# Stepwise replacements in a minibinder against a deazaflavin-dependent oxidoreductase

The starting design was a 72-residue, four-helix minibinder that lay with its second helix across a deazaflavin-dependent oxidoreductase, a nitroreductase family protein from Actinomycetes. All structures and binding outcomes here were computed, and none was measured.

Target sequence: MFGSPLVGVVNRLFVGLLGAPVLGRFARRGLTRIRYVGRRSGRTVETPVGYRRAGDEIVINVLAPDKKVWWRNFTGDGGPITLLDVDGGRAGYAVAHRDARGRVEVRVRLG

Starting binder sequence: QSLAELAKNPANRPLFSAIPDAIANRLEAEGLKNSEEAKAILAVYEKMARKSGGHPFFVDLAKEFRDFMEEQ

Predicted structure:
Amino acid sequence: MFGSPLVGVVNRLFVGLLGAPVLGRFARRGLTRIRYVGRRSGRTVETPVGYRRAGDEIVINVLAPDKKVWWRNFTGDGGPITLLDVDGGRAGYAVAHRDARGRVEVRVRLG
Amino acid sequence: QSLAELAKNPANRPLFSAIPDAIANRLEAEGLKNSEEAKAILAVYEKMARKSGGHPFFVDLAKEFRDFMEEQ
């Protein structure tokens, strides 16, 4: 998964906590690295996220959004994103919405 | 290595977040938000919060997952 020894350690820890069947069923096909250019920094950022697929869109419900930075890059009109581990690498356009309850959802239209 | 030690390094925090997020996204997609499976996962997160002596990462993880389950 994602290609580093640390990713393997974190994955094994969650397997130990929740069991391989739980992670295989609910996590295995819902993880991808994203790549984007930070709007403020101009730097390329890569980070893992959890997601689900909805047709030609990728949907990301962002739990604890105030503790995460990446989704803020896609507020307003949104911006380009690459999903590195979806279909061998897919370009897309991401828009983040925060609702009245403070939930954050990021929708990615795939190109 | 303990989960607390791994979670102290900022570089590790995205990995610790992505797995719970993937689980929550999948549970929602399958209509399993209030399922026995979801309750079992919450119970594990709550146990970890207790075993860690209230470490903020696990306390927040349990709270965030409970909030996710209680959303309409």

Binder helix 2 met both a hydrophobic surface of the target (Val10, Phe14, Phe26, Leu31) and a more polar region around Asn61 and Lys68. Helix 3 covered target Leu17 and Leu18, while acidic residues of helix 4 paired with target Lys67. Each step modified the incumbent, meaning the best design up to that point.

## 1. R26S

With R26S installed, the design was predicted to be a superior binder. In helix 2, binder Arg26 had rested against target Phe26. Serine kept that contact and added hydrogen bonds to the backbone of target Phe26 and Gly30, suggesting that a short hydroxyl side chain suited this close approach. R26S was carried forward.

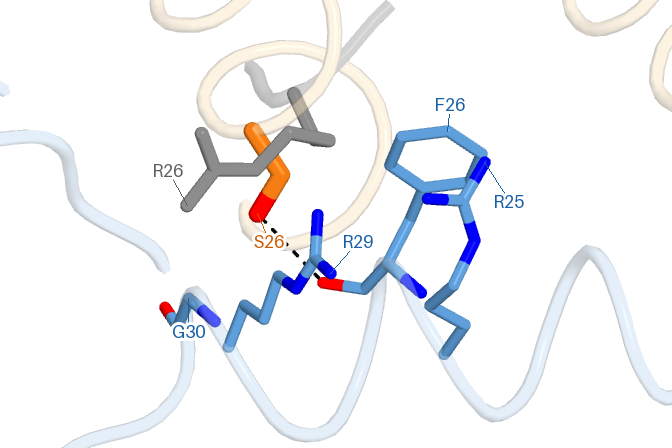
R26S is shown near target Phe26 and Gly30, with the old side chain gray, the new one orange and target residues blue. Each close-up shows one of several predicted models, with close polar atoms joined by dashes; the description keeps to bonds found in a majority of the models.

## 2. I41Y+E64Y+E71W

Once I41Y+E64Y+E71W was introduced, the binder was expected to hold the target more loosely. The pose shifted, and position 41 in helix 3 traded target Leu23 and Phe26 for Phe14, Leu18 and Val22. Binder Tyr64 still met target Ala64, but Trp71, near the binder's C terminus, touched target Arg103 without the former salt bridge. Either the added bulk or the lost charge pair could have contributed, and the set was dropped.

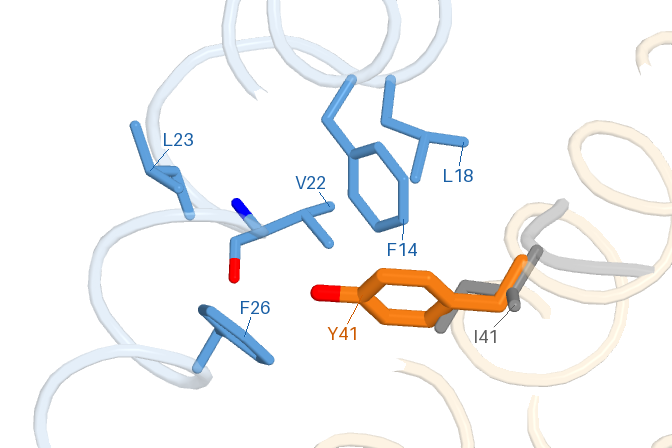
I41Y is shown among target Phe14, Leu18, Val22, Leu23 and Phe26, with the old binder overlaid on the new pose.

## 3. M48I

Set against the incumbent, M48I underperformed by a wide predicted margin. Binder Met48 in helix 3 had reached target Leu18, whereas isoleucine found no steady partner, and hydrogen bonds from helix 2 to target Arg52 and Gly30 disappeared. The shorter, branched side chain apparently fitted poorly in this background, so methionine stayed.

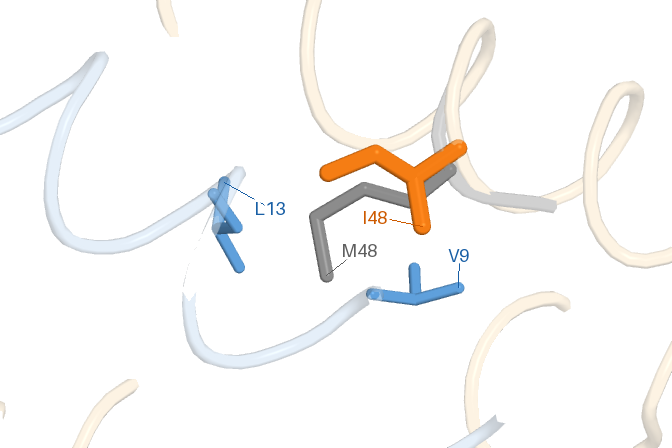
M48I is shown with target Val9 and Leu13, with the old binder overlaid on the new pose.

## 4. N25F

Predicted affinity for N25F was severely compromised. Binder Asn25 in helix 2 had nestled against target Tyr51, Arg52 and Asn61, hydrogen bonding to Arg52 and the Asn61 backbone. The variant could not be placed reliably on the target and was discarded. A phenyl ring cannot make those bonds and may also have been too large for the site.

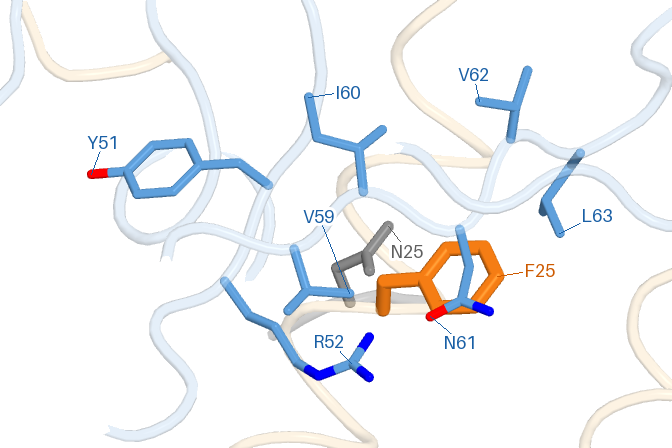
N25F is overlaid on the earlier pose beside target Tyr51, Arg52 and Asn61.

## 5. D21L+A22G+E28N

With D21L+A22G+E28N in helix 2, the design was modelled as a far inferior binder, and no dependable pose emerged. In the incumbent, which was retained, Asp21 and Glu28 formed salt bridges with target Lys68 and Arg52, and Ala22 fitted against target Ala27, Gly30 and Leu31. The set removed both charges and added a glycine, which tends to destabilize helices, but these effects could not be separated.

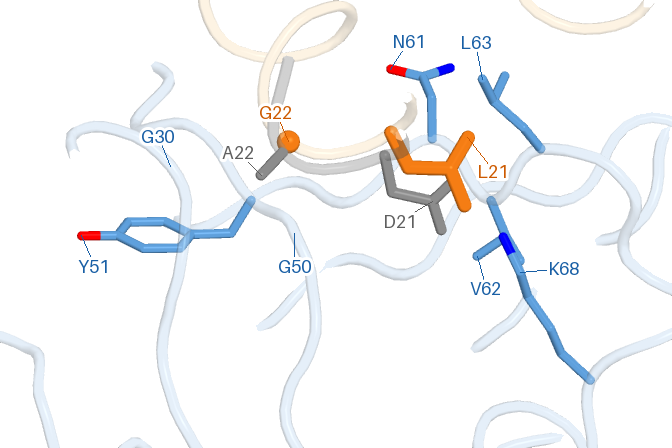
D21L and A22G are overlaid on the earlier pose near target Gly30, Leu63 and Lys68.

## 6. I23V+N25I+L27S

Once I23V+N25I+L27S was made in helix 2, the computed binding became much looser. In a shifted pose, binder Val23 kept target Phe26 but lost Leu23 and Ala27, and binder Ser27 gave up leucine's contact with Phe26. Binder Ile25 occupied the asparagine's site without its hydrogen bonds. Losses of both packing and polar anchoring plausibly mattered, and the set was rejected.

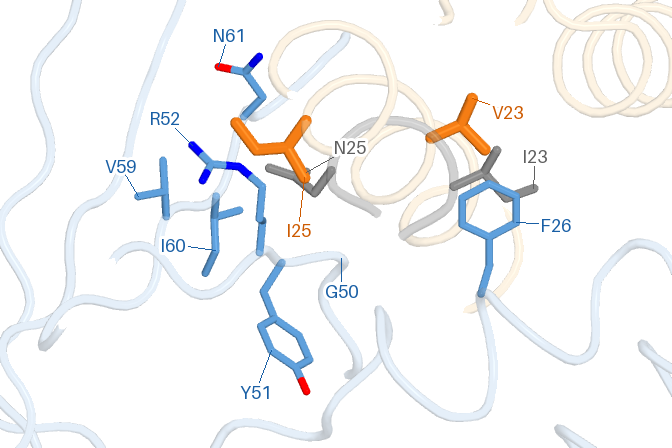
N25I and I23V are shown with target Phe26, Tyr51, Arg52 and Asn61.

## 7. N25R+S26Y+A29D

The set N25R+S26Y+A29D fell far short of the incumbent in the prediction. It yielded no trustworthy pose and was not kept. In helix 2, the compact hydrogen-bonding residues Asn25 and Ser26 had given way to large ones, and Ala29, beside target Arg52, had become acidic. Crowding was a possible cause, as was repulsion between the new arginine and Arg52.

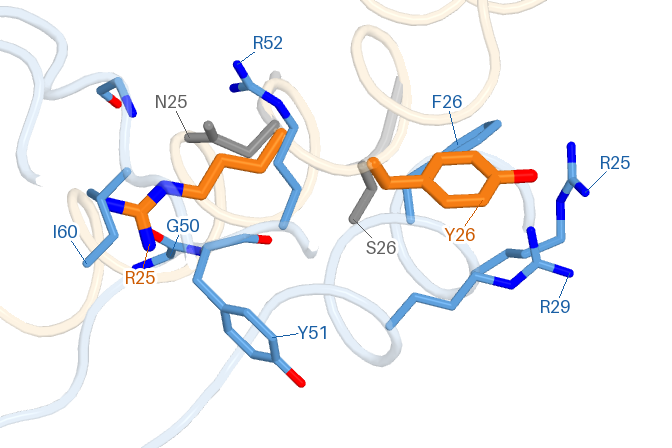
N25R and S26Y are overlaid on the earlier pose near target Phe26, Arg52 and Asn61.

## 8. P20L

Predicted affinity for P20L was improved. Binder Pro20 had only grazed target Leu63, whereas leucine packed against it, and binder Phe68 joined the same contact. Better burial of Leu63 probably helped, and removing a proline from within helix 2 may have steadied the backbone. The incumbent now carried R26S+P20L.

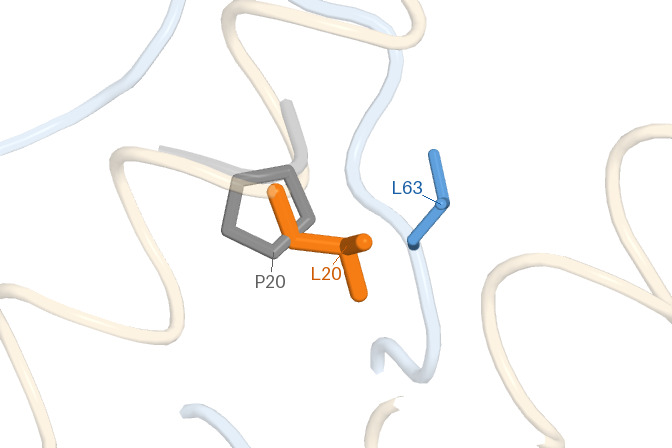
P20L is shown beside target Leu63.

## 9. I19Y+D21Y+N25E

With I19Y+D21Y+N25E installed, a far inferior binder was predicted, and its placement was unresolved. In helix 2, Ile19 had contacted target Val10, Phe14 and Leu31, Asp21 had bonded to target Lys68 and the Leu63 backbone, and Asn25 to the target's Asn61 backbone. Larger residues may have disrupted this close fit, although none could be blamed individually. The set was dropped.

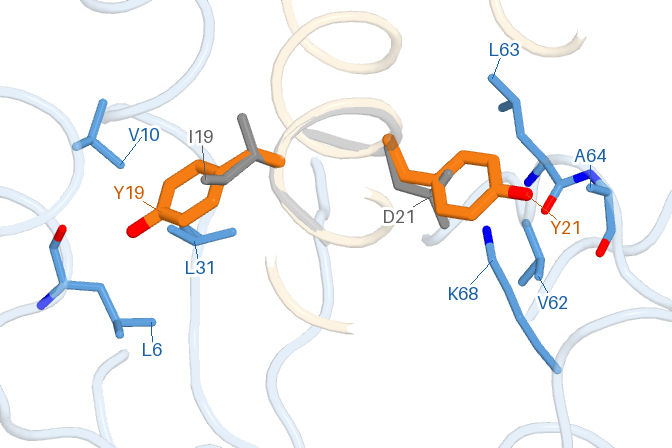
I19Y and D21Y are overlaid on the earlier pose near target Val10, Leu31, Leu63 and Lys68.

## 10. S17G

Once S17G was introduced, the binder was expected to bind about as before. Serine and glycine at this helix 2 position each only brushed target Lys68, suggesting that the side chain contributed little. The incumbent kept Ser17.

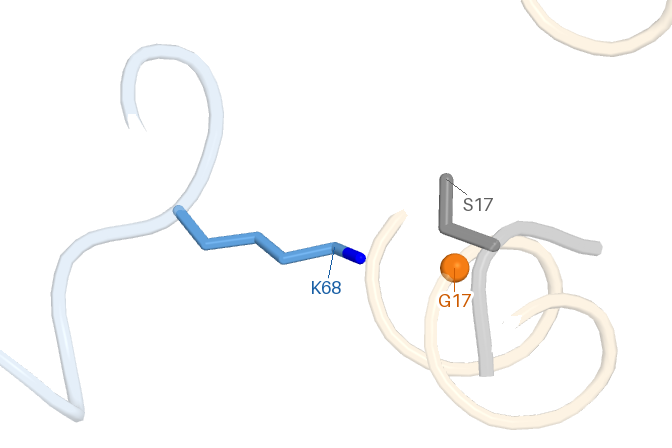
S17G is shown beside target Lys68.

## 11. E37L+Y45I+M48A

Against the incumbent, E37L+Y45I+M48A was computed to underperform badly, and no reliable complex was obtained. Binder Glu37 had touched target Phe26 and binder Met48 had touched Leu18, while Tyr45 had no consistent partner on the target. The replacements may have weakened the packing of helix 3 against the target or within the binder itself. None was retained.

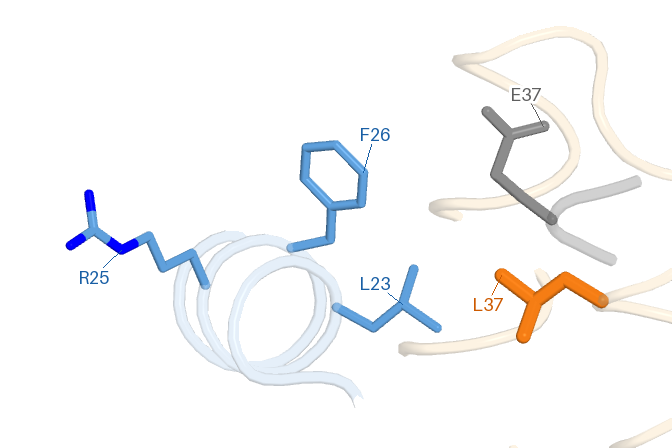
E37L is shown with target Leu23, Arg25 and Phe26.

## 12. A29K

Modelled affinity for A29K was compromised. Binder Ala29, late in helix 2, had lain against target Arg52, and lysine brought a second positive charge close to that arginine. Repulsion was the likely cost, and alanine was kept.

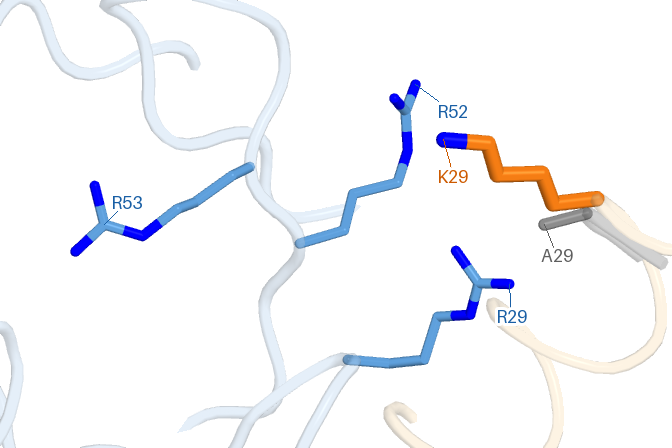
A29K is shown near target Arg29, Arg52 and Arg53, with the old binder overlaid on the new pose.

## 13. E30R

With E30R in place, the design was predicted to be a roughly equivalent binder. At the end of helix 2, Glu30 had formed a salt bridge with target Arg29. Arginine instead approached the like charge of target Arg25 but also leaned on Phe26, which perhaps offset the electrostatic penalty. The incumbent was unchanged.

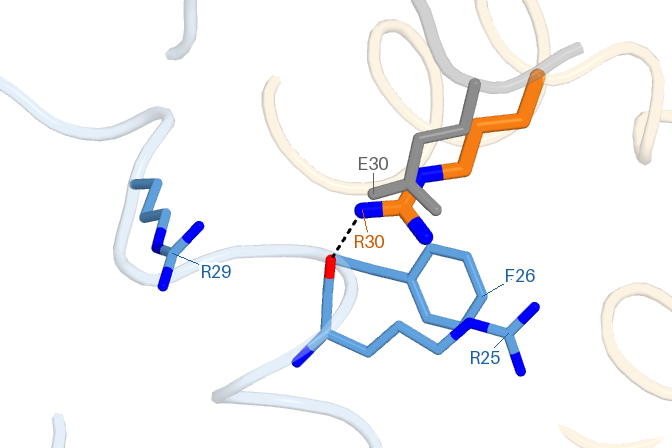
E30R is shown with target Arg25, Phe26 and Arg29.

## 14. P14L+M48I+F68W

Once P14L+M48I+F68W was introduced, the binder was predicted to bind much more tightly. Leu14 in helix 2 kept the contact with target Pro48, and Trp68 in helix 4 kept that with target Leu63. Position 48 moved from target Leu18 to Phe14 and Leu17, while binder Phe16 gained target Val10 and Phe14.

Fuller hydrophobic packing may explain the gain, but no single replacement could be credited. M48I alone had fared much worse in step 3, before P20L was present, so its effect appeared to depend on context. All three replacements were carried forward.

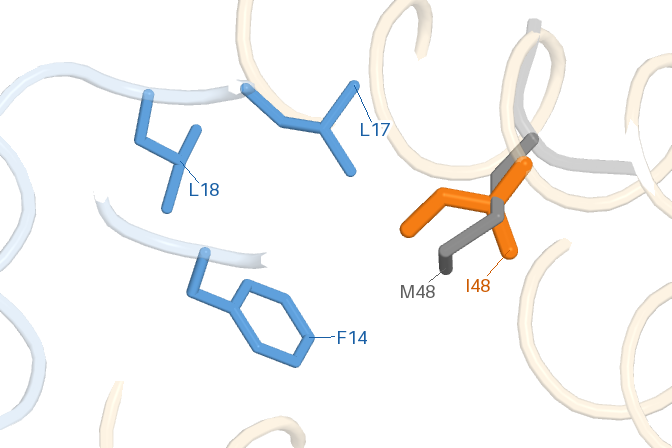
M48I is shown with target Phe14, Leu17 and Leu18.

## 15. K47E

In predicted standing, K47E fell far below the new incumbent. Both lysine and glutamate at this helix 3 position touched target Leu17, so the local contact did not explain the result. Elsewhere, binder Phe16 and Ile19 lost target Phe14 and binder Ile48 lost Leu17, hinting at an indirect disturbance. Lys47 stayed.

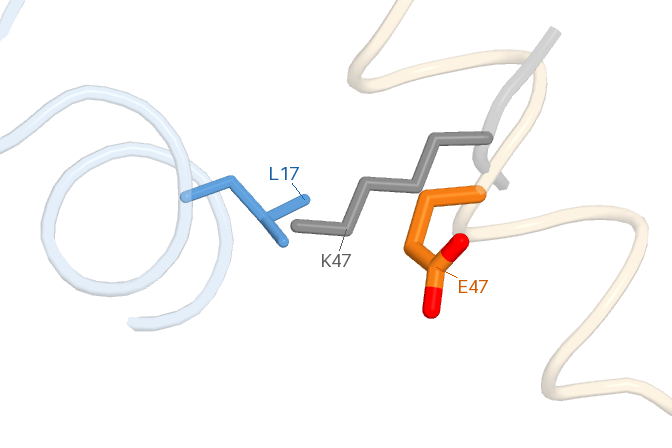
K47E is shown beside target Leu17.

## 16. Q72D

Computed affinity for Q72D was reduced. The binder's terminal Gln72 had packed against target Arg101 and made a backbone hydrogen bond to Arg103. Aspartate made backbone hydrogen bonds to both but lost the packing, and binder Phe16 and Ile19 again left target Phe14. Those losses may have outweighed a seemingly complementary charge, and glutamine was retained.

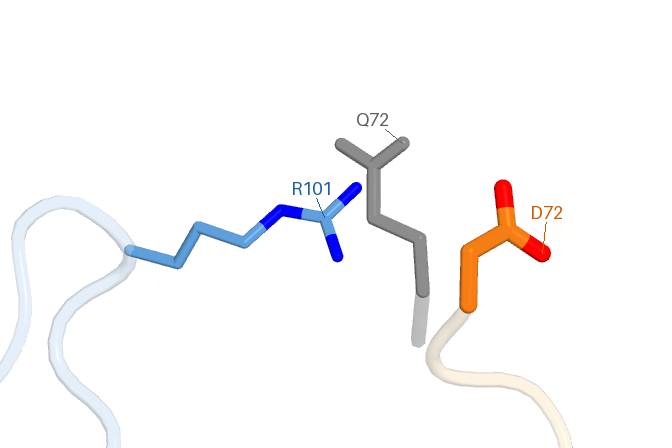
Q72D is shown beside target Arg101.

## 17. I23Y

With I23Y installed, the design was expected to be a far inferior binder. Ile23 in helix 2 had contacted target Phe26 and Ala27. Tyrosine exchanged Ala27 for target Leu23, and the neighboring binder Ala22 lost target Ala27 and Leu31. The larger ring may have wedged this turn away from the surface, and it was not adopted.

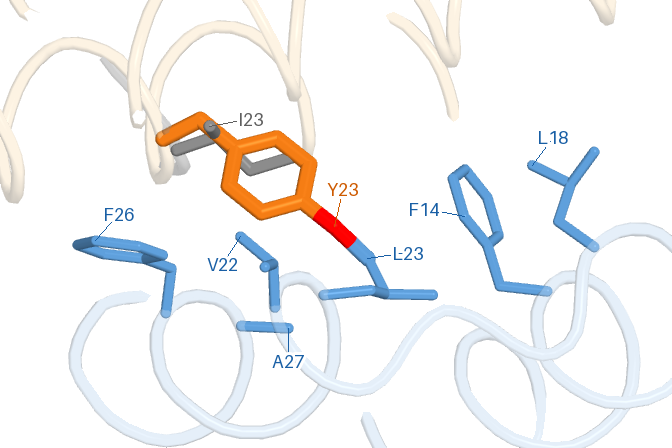
I23Y is shown among target Phe14, Leu23, Phe26 and Ala27.

## The resulting design and the target's preferences

The best design came from step 14 and carried P14L+P20L+R26S+M48I+F68W. It was predicted to bind far better than the start, with a confidently modelled interface.

Final binder sequence: QSLAELAKNPANRLLFSAILDAIANSLEAEGLKNSEEAKAILAVYEKIARKSGGHPFFVDLAKEFRDWMEEQ

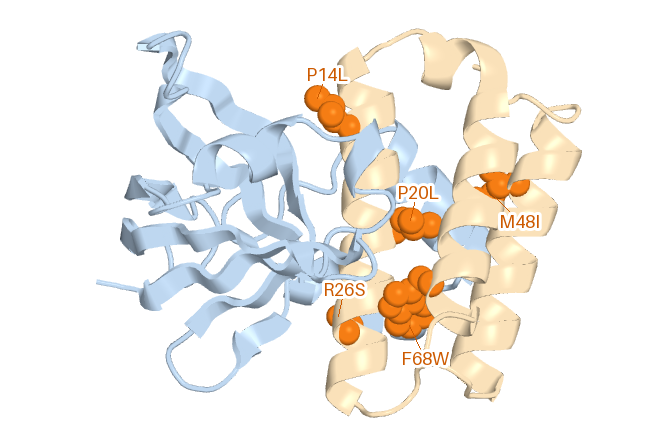
The whole final complex is shown with the target pale blue, the binder pale orange and side chains that differ from the start as orange spheres.

The predictions favored a closely fitted helix 2 with compact polar anchors: Asn25 bonding to the backbone of target Asn61, and Ser26 to that of target Phe26. They also favored isoleucine over tyrosine at binder position 23, and leucine at 20 against target Leu63. Binder Asp21, paired with target Lys68, and the small Ala22 appeared worth preserving, although they were changed only in combinations.

Around these anchors, the preferred design covered target Phe14 and Leu17 with hydrophobic side chains at binder positions 16, 19 and 48. It placed binder Leu14 on target Pro48 and binder Trp68 on target Leu63, choices supported only jointly with Ile48.

The predictions disfavored aromatic bulk at binder positions 23 and 25, a positive charge at 29 beside target Arg52, and acidic replacements of binder Lys47 or Gln72. Binder positions 17 and 30 tolerated the replacements tried there.